Designing a minibinder against a MarR family regulator

The target is a MarR family transcriptional regulator from an unclassified Exiguobacterium, possibly one domain of the full protein.

Target sequence: MACRHKIAAYHNQQIKRANDFLKHWDLSHTNLEVLRCLHTTSCTSQKEIAERIQVTEGTISHGIKRLFDRQLITRQRKWKTNYLLLTEKGTAILQEVVPAYERFIKNNSPL

Starting binder, 84 residues: PLRRREEFVRRPDGLVARIMAPPISADPRGATYSLLVVVARPGEPYDFSKFEYNHVTVPAGEDAAAALRRAGLAAADRLVRRLQ

The two are predicted to dock like this:
Amino acid sequence: MACRHKIAAYHNQQIKRANDFLKHWDLSHTNLEVLRCLHTTSCTSQKEIAERIQVTEGTISHGIKRLFDRQLITRQRKWKTNYLLLTEKGTAILQEVVPAYERFIKNNSPL
Amino acid sequence: PLRRREEFVRRPDGLVARIMAPPISADPRGATYSLLVVVARPGEPYDFSKFEYNHVTVPAGEDAAAALRRAGLAAADRLVRRLQ
């Protein structure tokens, strides 16, 4: 029990540290995960994104709405299917954030 | 409202430091900021894989903008030294 509590506390602290760092781009850790998912693959729904990043739809629904409002993601209809995609603005932000975040994680790795 | 705390400062060596310091917590005793600094030559893109990052706590009553500028310039000096 104590070991599981310490692991959960450590995980929560890492998420908070990531969110603090990502504030430089007005992103949360979850927002970044959504953007990275859409950078590597197209998705047709919020549900598909949630499955790929292993969270509930409720966890990402507010974040996805904010990403739309910020014009970082968009919908594009092809045939009868709506796709969720990064915009050019979303791609440009991700090109800044990913190198910074990868370095941040490496600097803060316990290894 | 615009929450970006961002400043560009021309250094004596000709590089431009981009100092970003959004607040991450605050209480009656002061505020803590997430300080991120990158440098580049004017007109060139910043390389965000090379930065200085630390938290800065500014006590209540102190001039936060001045404190963050000083911390940002000190961070830029550390970054440039490390890149040499």
């Amino acid at each position: 029990m104590a070991c599981r509590h310490k692991i959960a506390a450590y995980h929560n602290q890492q998420i908070k540290r990531a969110n603090d760092f990502l504030k430089h781009w007005d992103l949360s850790h979850t927002n970044l995960e959504v953007l990275r998912c859409l950078h590597t693959t197209s998705c047709t729904s919020q549900k598909e994104i949630a499955e790929r990043i292993q969270v509930t739809e409720g966890t990402i629904s507010h974040g996805i709405k904010r990403l739309f409002d910020r014009q970082l993601i968009t919908r594009q209809r092809k045939w009868k299917t709506n796709y969720l995609l990064l915009t050019e603005k979303g791609t440009a932000i991700l090109q800044e954030v990913v190198p910074a975040y990868e370095r941040f994680i490496k600097n803060n790795s316990p290894l | 409202p615009l929450r970006r705390r961002e400043e560009f400062v021309r250094r004596p060596d000709g590089l431009v430091a981009r100092i970003m310091a959004p607040p991450i917590s605050a209480d009656p005793r002061g505020a803590t900021y997430s300080l991120l600094v990158v440098v580049a030559r004017p007109g060139e893109p910043y390389d965000f894989s090379k930065f200085e990052y630390n938290h800065v706590t500014v006590p209540a009553g102190e001039d936060a903008a001045a404190a963050l500028r000083r911390a940002g310039l000190a961070a830029a000096d550390r970054l440039v030294r490390r890149l040499q």

The site lies on two helical stretches of the target, Arg17 to Trp25 and Glu96 to Asn107, and mixes aromatic with charged side chains. All structures and binding effects here are computed, not measured. Each variant edits the best binder so far, called the parent sequence, and is compared with it.

The first variant is Pro22→Lys/Leu35→Trp. Binder Pro22 rests against target Lys23 and His24, while Leu35 only grazes His24. The pair is predicted to weaken binding. Lys22 gains a salt bridge to target Asp26 but leaves His24, Trp35 adds no packing, and the hydrogen bonds of binder Ser34 rearrange. The new charge pair apparently cannot offset the disturbed fit.

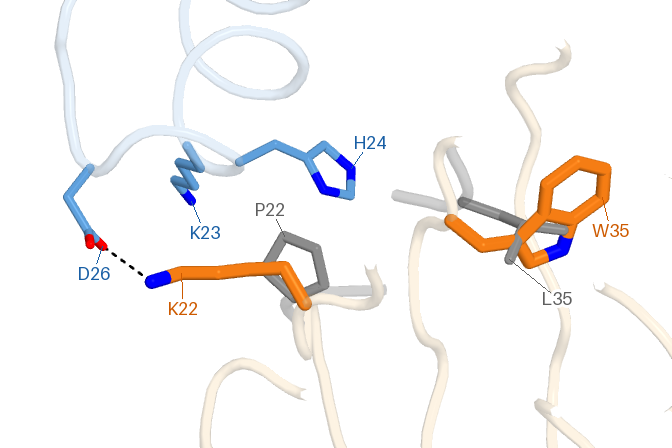
Pro22→Lys/Leu35→Trp near target Lys23, His24 and Asp26, with old side chains gray, new ones orange and target residues blue. Only one of the repeated predictions is pictured each time, with dashes for its possible hydrogen bonds; the description keeps to bonds found in a majority of the models.

In Arg5→Phe/Phe48→Tyr, binder Arg5 has no steady target contact, whereas Phe48 packs against target Trp25 and Glu96 and makes a backbone hydrogen bond with Ala100. The modelled interaction gets stronger, and this becomes the parent sequence. Tyr48 keeps the packing without the backbone bond, and Phe5 makes no steady contact. The contacts do not explain the gain or assign it to either edit.

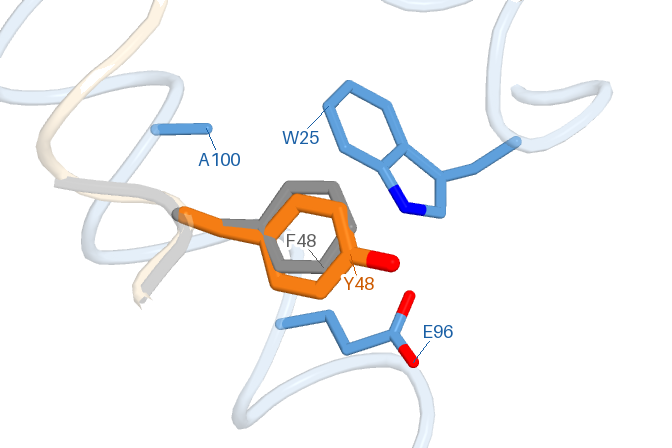
Phe48→Tyr beside target Trp25, Glu96 and Ala100.

Next comes Arg18→Ile/Leu36→His. In the new parent sequence, Arg18 just reaches target Glu96, and Leu36 nestles against target Phe21, His24 and Trp25, its backbone hydrogen-bonded to His24. Predicted binding weakens sharply, and no reliable pose emerges. Polar histidine may suit this aromatic patch poorly, though losing the arginine could also matter.

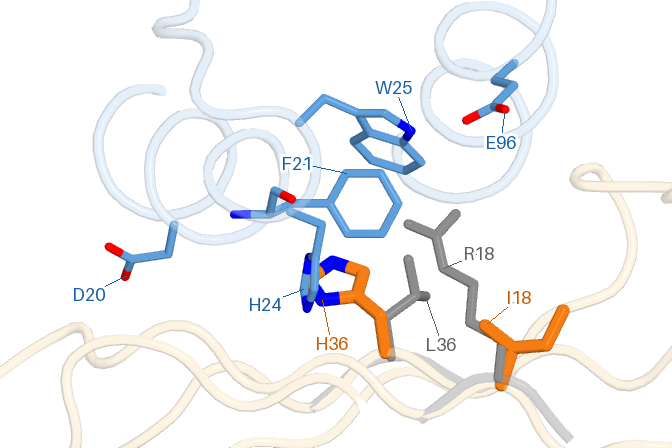
Arg18→Ile/Leu36→His laid onto the parent pose, near target Phe21, His24, Trp25 and Glu96.

Phe51→Ile/Tyr53→Arg replaces two binder rings. Phe51 contacts target Phe21, Ala100, Arg103 and Phe104, and Tyr53 contacts Phe21, His24 and Phe104. The modelled interaction gets much weaker. Ile51 retains only Phe21, Arg53 loses His24, and binder Leu36 slips off target Trp25. A smaller side chain and a charged one probably cover this largely nonpolar surface poorly.

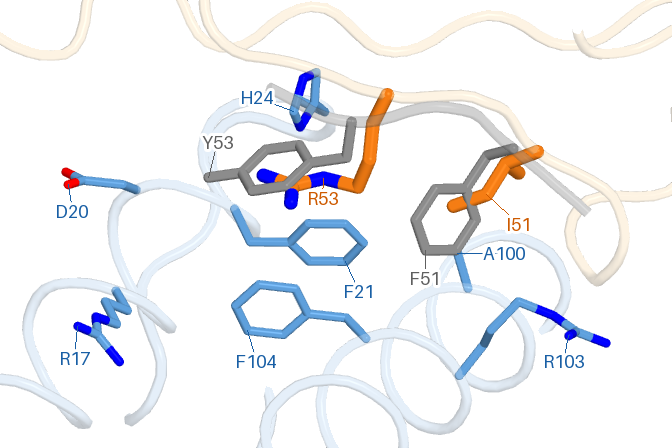
Phe51→Ile/Tyr53→Arg among target Phe21, His24, Ala100, Arg103 and Phe104.

Phe51→Pro/His55→Phe alters the same binder phenylalanine, along with a histidine that brushes target Asp20. These edits are predicted to weaken binding. Pro51 touches only target Arg103, and Phe55 has no steady partner. Proline is likely too short to span the surface between target Phe21 and Phe104.

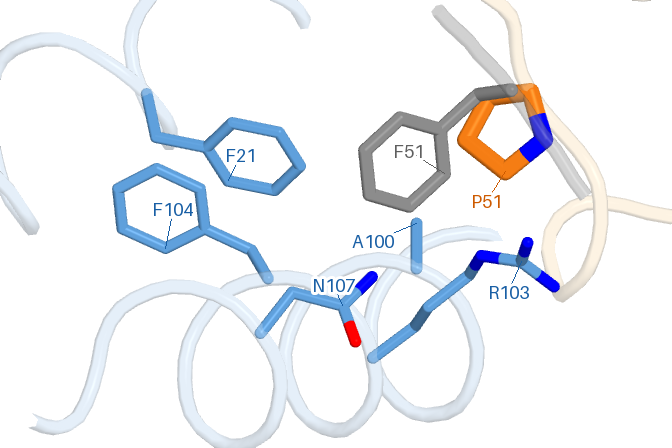
Phe51→Pro near target Phe21, Ala100, Arg103 and Phe104.

With Pro22→Tyr/Glu52→Asp, the binder changes the proline on target Lys23 and His24 and a glutamate with no steady contact. The modelled interaction gets weaker. Tyr22 keeps only Lys23, Asp52 stays uninvolved, and binder Arg4 and Leu36 lose hydrogen bonds to target His24. As with Lys22, the fit around His24 seems to suffer.

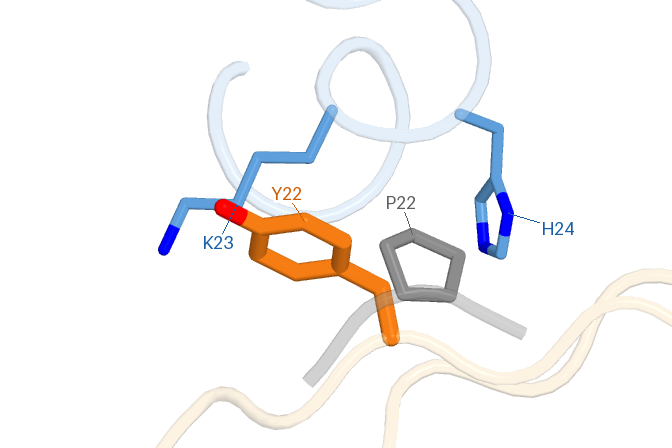
Pro22→Tyr beside target Lys23 and His24.

Ser49→Gly/Phe51→Gln edits a binder loop, where Ser49 lies against target Pro99 and Phe51 reaches from target Phe21 to Phe104. Weaker binding is predicted. Gly49 leaves Pro99 and hydrogen-bonds to target Arg103. Gln51 touches Phe21 and Arg103 and bonds to the Ala100 backbone, but misses Phe104. New hydrogen bonds seem a poor substitute for the lost packing.

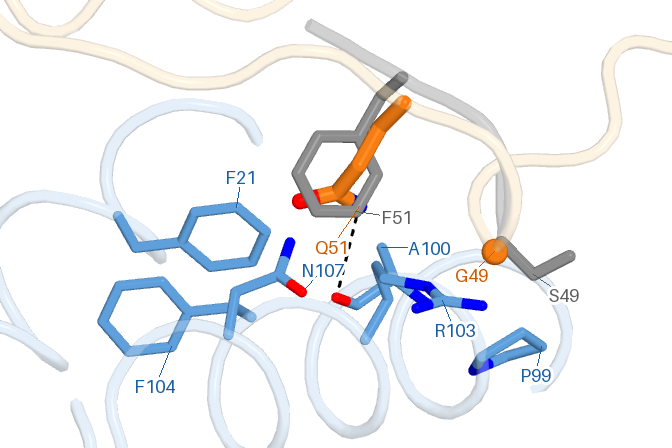
Ser49→Gly/Phe51→Gln near target Phe21, Pro99, Ala100, Arg103 and Phe104.

Phe51→Tyr/Ala71→Glu adds a hydroxyl to that same binder ring and changes a helix residue with no steady target contact. Predicted binding is essentially unchanged, so the parent sequence stays. Tyr51 still packs on target Phe21, Ala100 and Arg103, and trades Phe104 packing for hydrogen bonds to the Ala100 and Phe104 backbones. Keeping an aromatic ring probably preserves the fit.

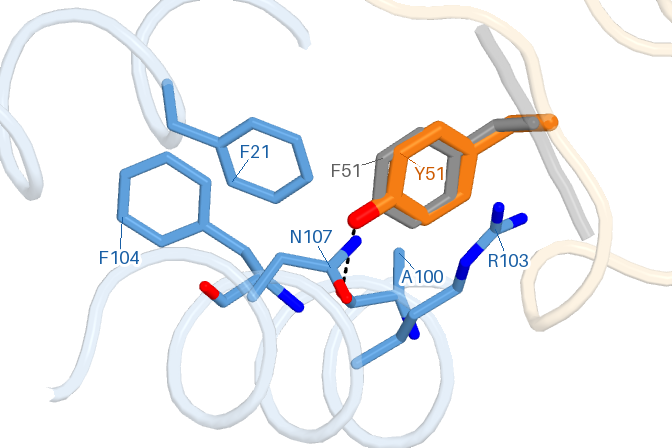
Phe51→Tyr among target Phe21, Ala100, Arg103 and Phe104.

Consider Ser34→Asp/Leu36→Phe. Binder Ser34 hydrogen-bonds to target His24 and the Asp20 backbone, and Leu36 occupies the aromatic patch. The pair is predicted to weaken binding greatly. The binder takes a different pose, with Asp34 forming a salt bridge to target Lys6 and Phe36 against Lys6 and Ile7. Repulsion from Asp20, crowding by the larger ring, or both may disfavor the original site.

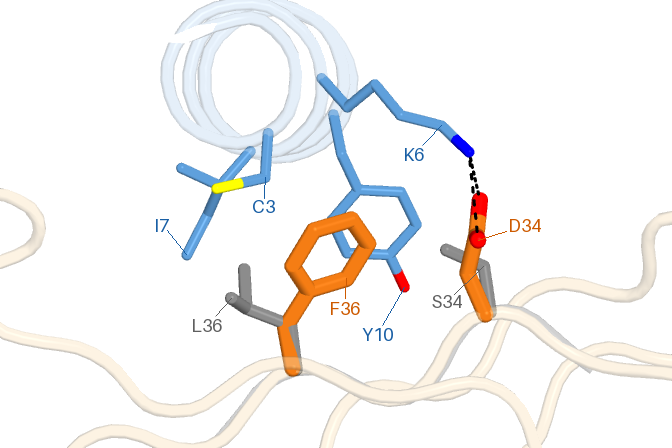
Ser34→Asp/Leu36→Phe near target Lys6 and Ile7, with the parent binder laid onto the new pose.

In Tyr48→Gly/Ser49→Gln, the outgoing tyrosine lies on target Trp25 and Glu96, and the serine on Pro99. The modelled interaction becomes far weaker. Gln49 keeps Pro99, while Gly48 regains the backbone bond with target Ala100 but loses the ring's packing. That loss, perhaps with added loop flexibility, is the likelier cause.

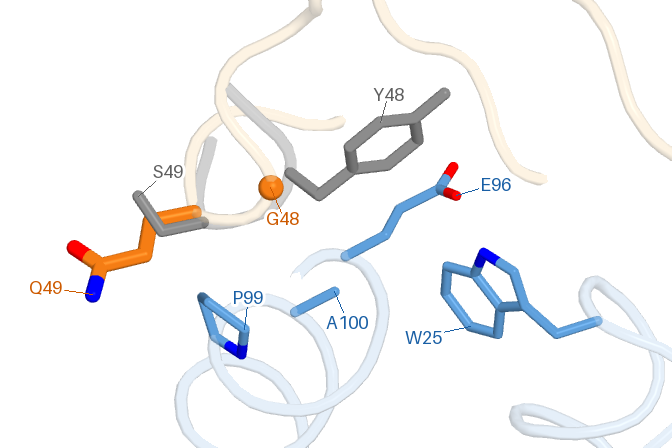
Tyr48→Gly/Ser49→Gln near target Trp25, Glu96, Pro99 and Ala100.

Arg29→Asp/Phe51→Tyr pairs a charge reversal, at a binder loop position without steady contact, with tyrosine again on the surface around target Phe21 and Ala100. The modelled interaction holds about level, and neither edit is kept. Asp29 finds no steady partner, and Tyr51 repeats its packing and its bonds to the Ala100 and Phe104 backbones. The two rings appear interchangeable here.

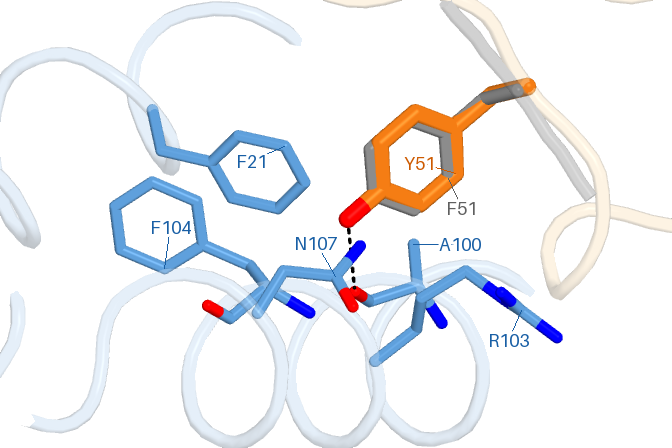
Phe51→Tyr, from the variant with Arg29→Asp, beside target Phe21, Ala100, Arg103 and Phe104.

Pro22→Glu/Ile24→Leu changes the binder proline on target Lys23 and His24, and an isoleucine on target Asp20 and Lys23. Little change in binding is predicted, and the parent sequence stands. Leu24 keeps only Asp20, but Glu22, unlike lysine or tyrosine, holds both of proline's contacts. That may explain the tolerance, and a negative charge plausibly suits the neighboring Lys23.

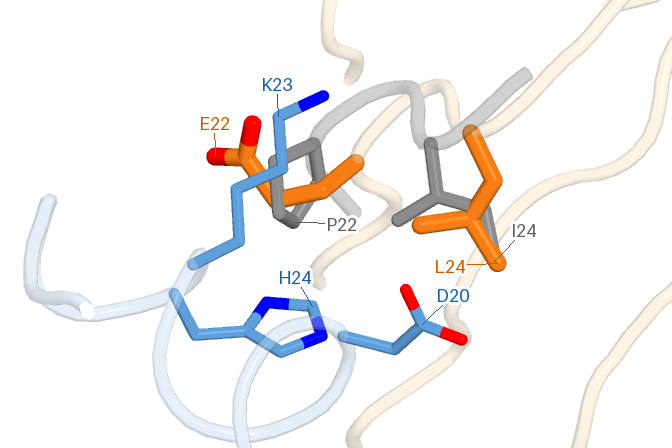
Pro22→Glu/Ile24→Leu beside target Asp20, Lys23 and His24.

Arg18→Ala/Leu36→Ala trims the binder side chains that face target Glu96 and the Phe21, His24 and Trp25 patch. A large loss of binding is predicted, with no dependable pose. Alanine probably leaves the patch unfilled, although Arg18 again changes alongside Leu36.

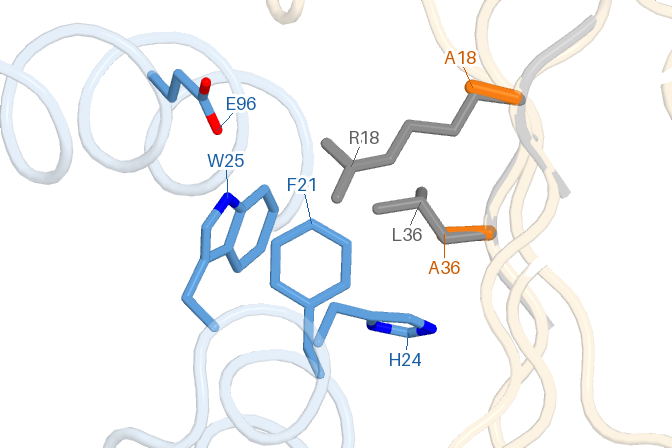
Arg18→Ala/Leu36→Ala laid onto the parent pose, near target Phe21, His24, Trp25 and Glu96.

Pro23→Glu/Leu36→Arg combines the same leucine position with a binder proline that skims target Lys23. The modelled interaction is much weaker, and the binder's placement is uncertain. Burying a charge among aromatic rings is probably costly. Since Arg18 is intact here, suspicion falls on Leu36 as the common factor, though it is never edited alone.

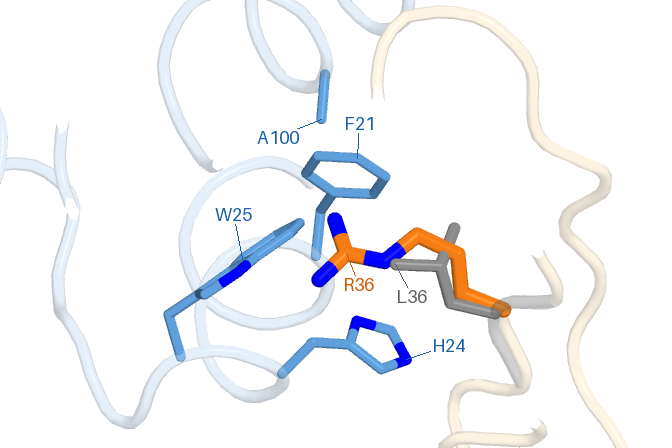
Leu36→Arg laid onto the parent pose, near target Phe21, His24 and Trp25.

In Met20→Ser/Tyr53→Val, binder Met20 lightly touches target His24, and Tyr53 packs on target Phe21, His24 and Phe104. Predicted binding hardly moves, so the edits are not kept. Val53 retains only Phe21, while Ser20 hydrogen-bonds to His24. Either that bond compensates or the ring at position 53 is dispensable.

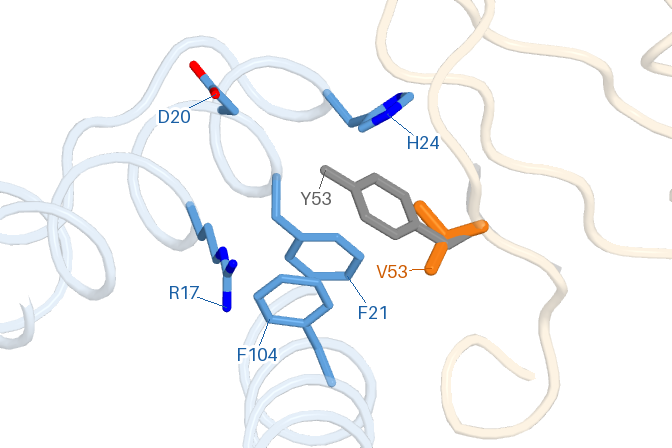
Tyr53→Val near target Phe21, His24 and Phe104.

Pro23→Arg/His55→Phe changes two binder residues at the rim, in faint contact with target Lys23 and Asp20 respectively. The pair is predicted to strengthen binding and becomes the parent sequence. Both new side chains remain marginal, while binder Ser34 gains a hydrogen bond to target His24. The effect may be indirect, and neither edit can be credited alone. Phe55 also appeared in the weaker Pro51 variant, which suggests proline caused that loss.

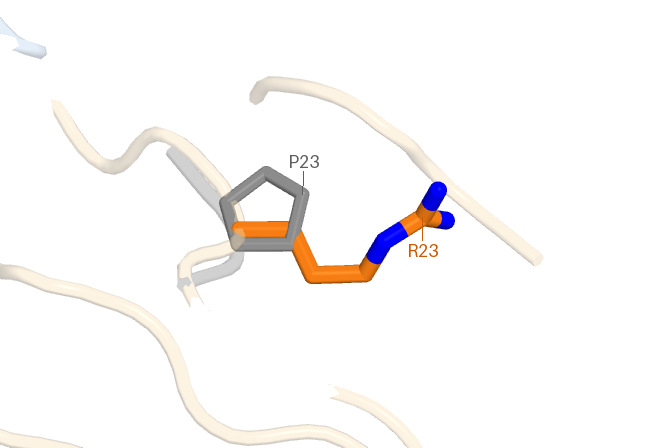
Pro23→Arg, with no target residue close enough to be drawn.

That variant is the best overall. It carries Arg5→Phe/Pro23→Arg/Phe48→Tyr/His55→Phe, has a confidently modelled interface, and is predicted to bind far more strongly than the starting design.

Final binder: PLRRFEEFVRRPDGLVARIMAPRISADPRGATYSLLVVVARPGEPYDYSKFEYNFVTVPAGEDAAAALRRAGLAAADRLVRRLQ

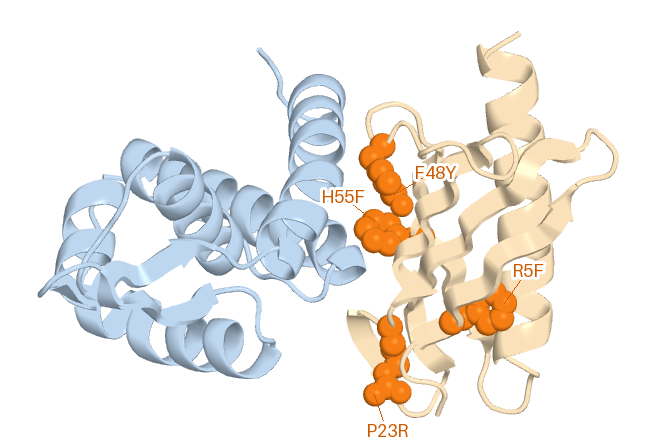
The final complex, with the target pale blue, the binder pale orange and side chains that differ from the start as orange spheres.

For this target, the predictions favor nonpolar packing edged by hydrogen bonds, though paired edits make each assignment an inference. The binder's core contacts are leucine at 36 against target Phe21, His24 and Trp25, an aromatic ring at 48 on Trp25 and Glu96, and phenylalanine or tyrosine at 51 across Phe21, Ala100 and Arg103. Around them, the predictions favor retaining binder Ser34 for its bonds to target Asp20 and His24, Arg18 near Glu96, and proline or glutamate at 22 to keep contact with His24. Position 53 seems more forgiving, accepting valine in the company of Ser20. They disfavor shrinking, enlarging or charging position 36, removing the ring at 48 or 51, and placing an acid at 34. Added hydrogen bonds and salt bridges generally do not repay lost packing in these models.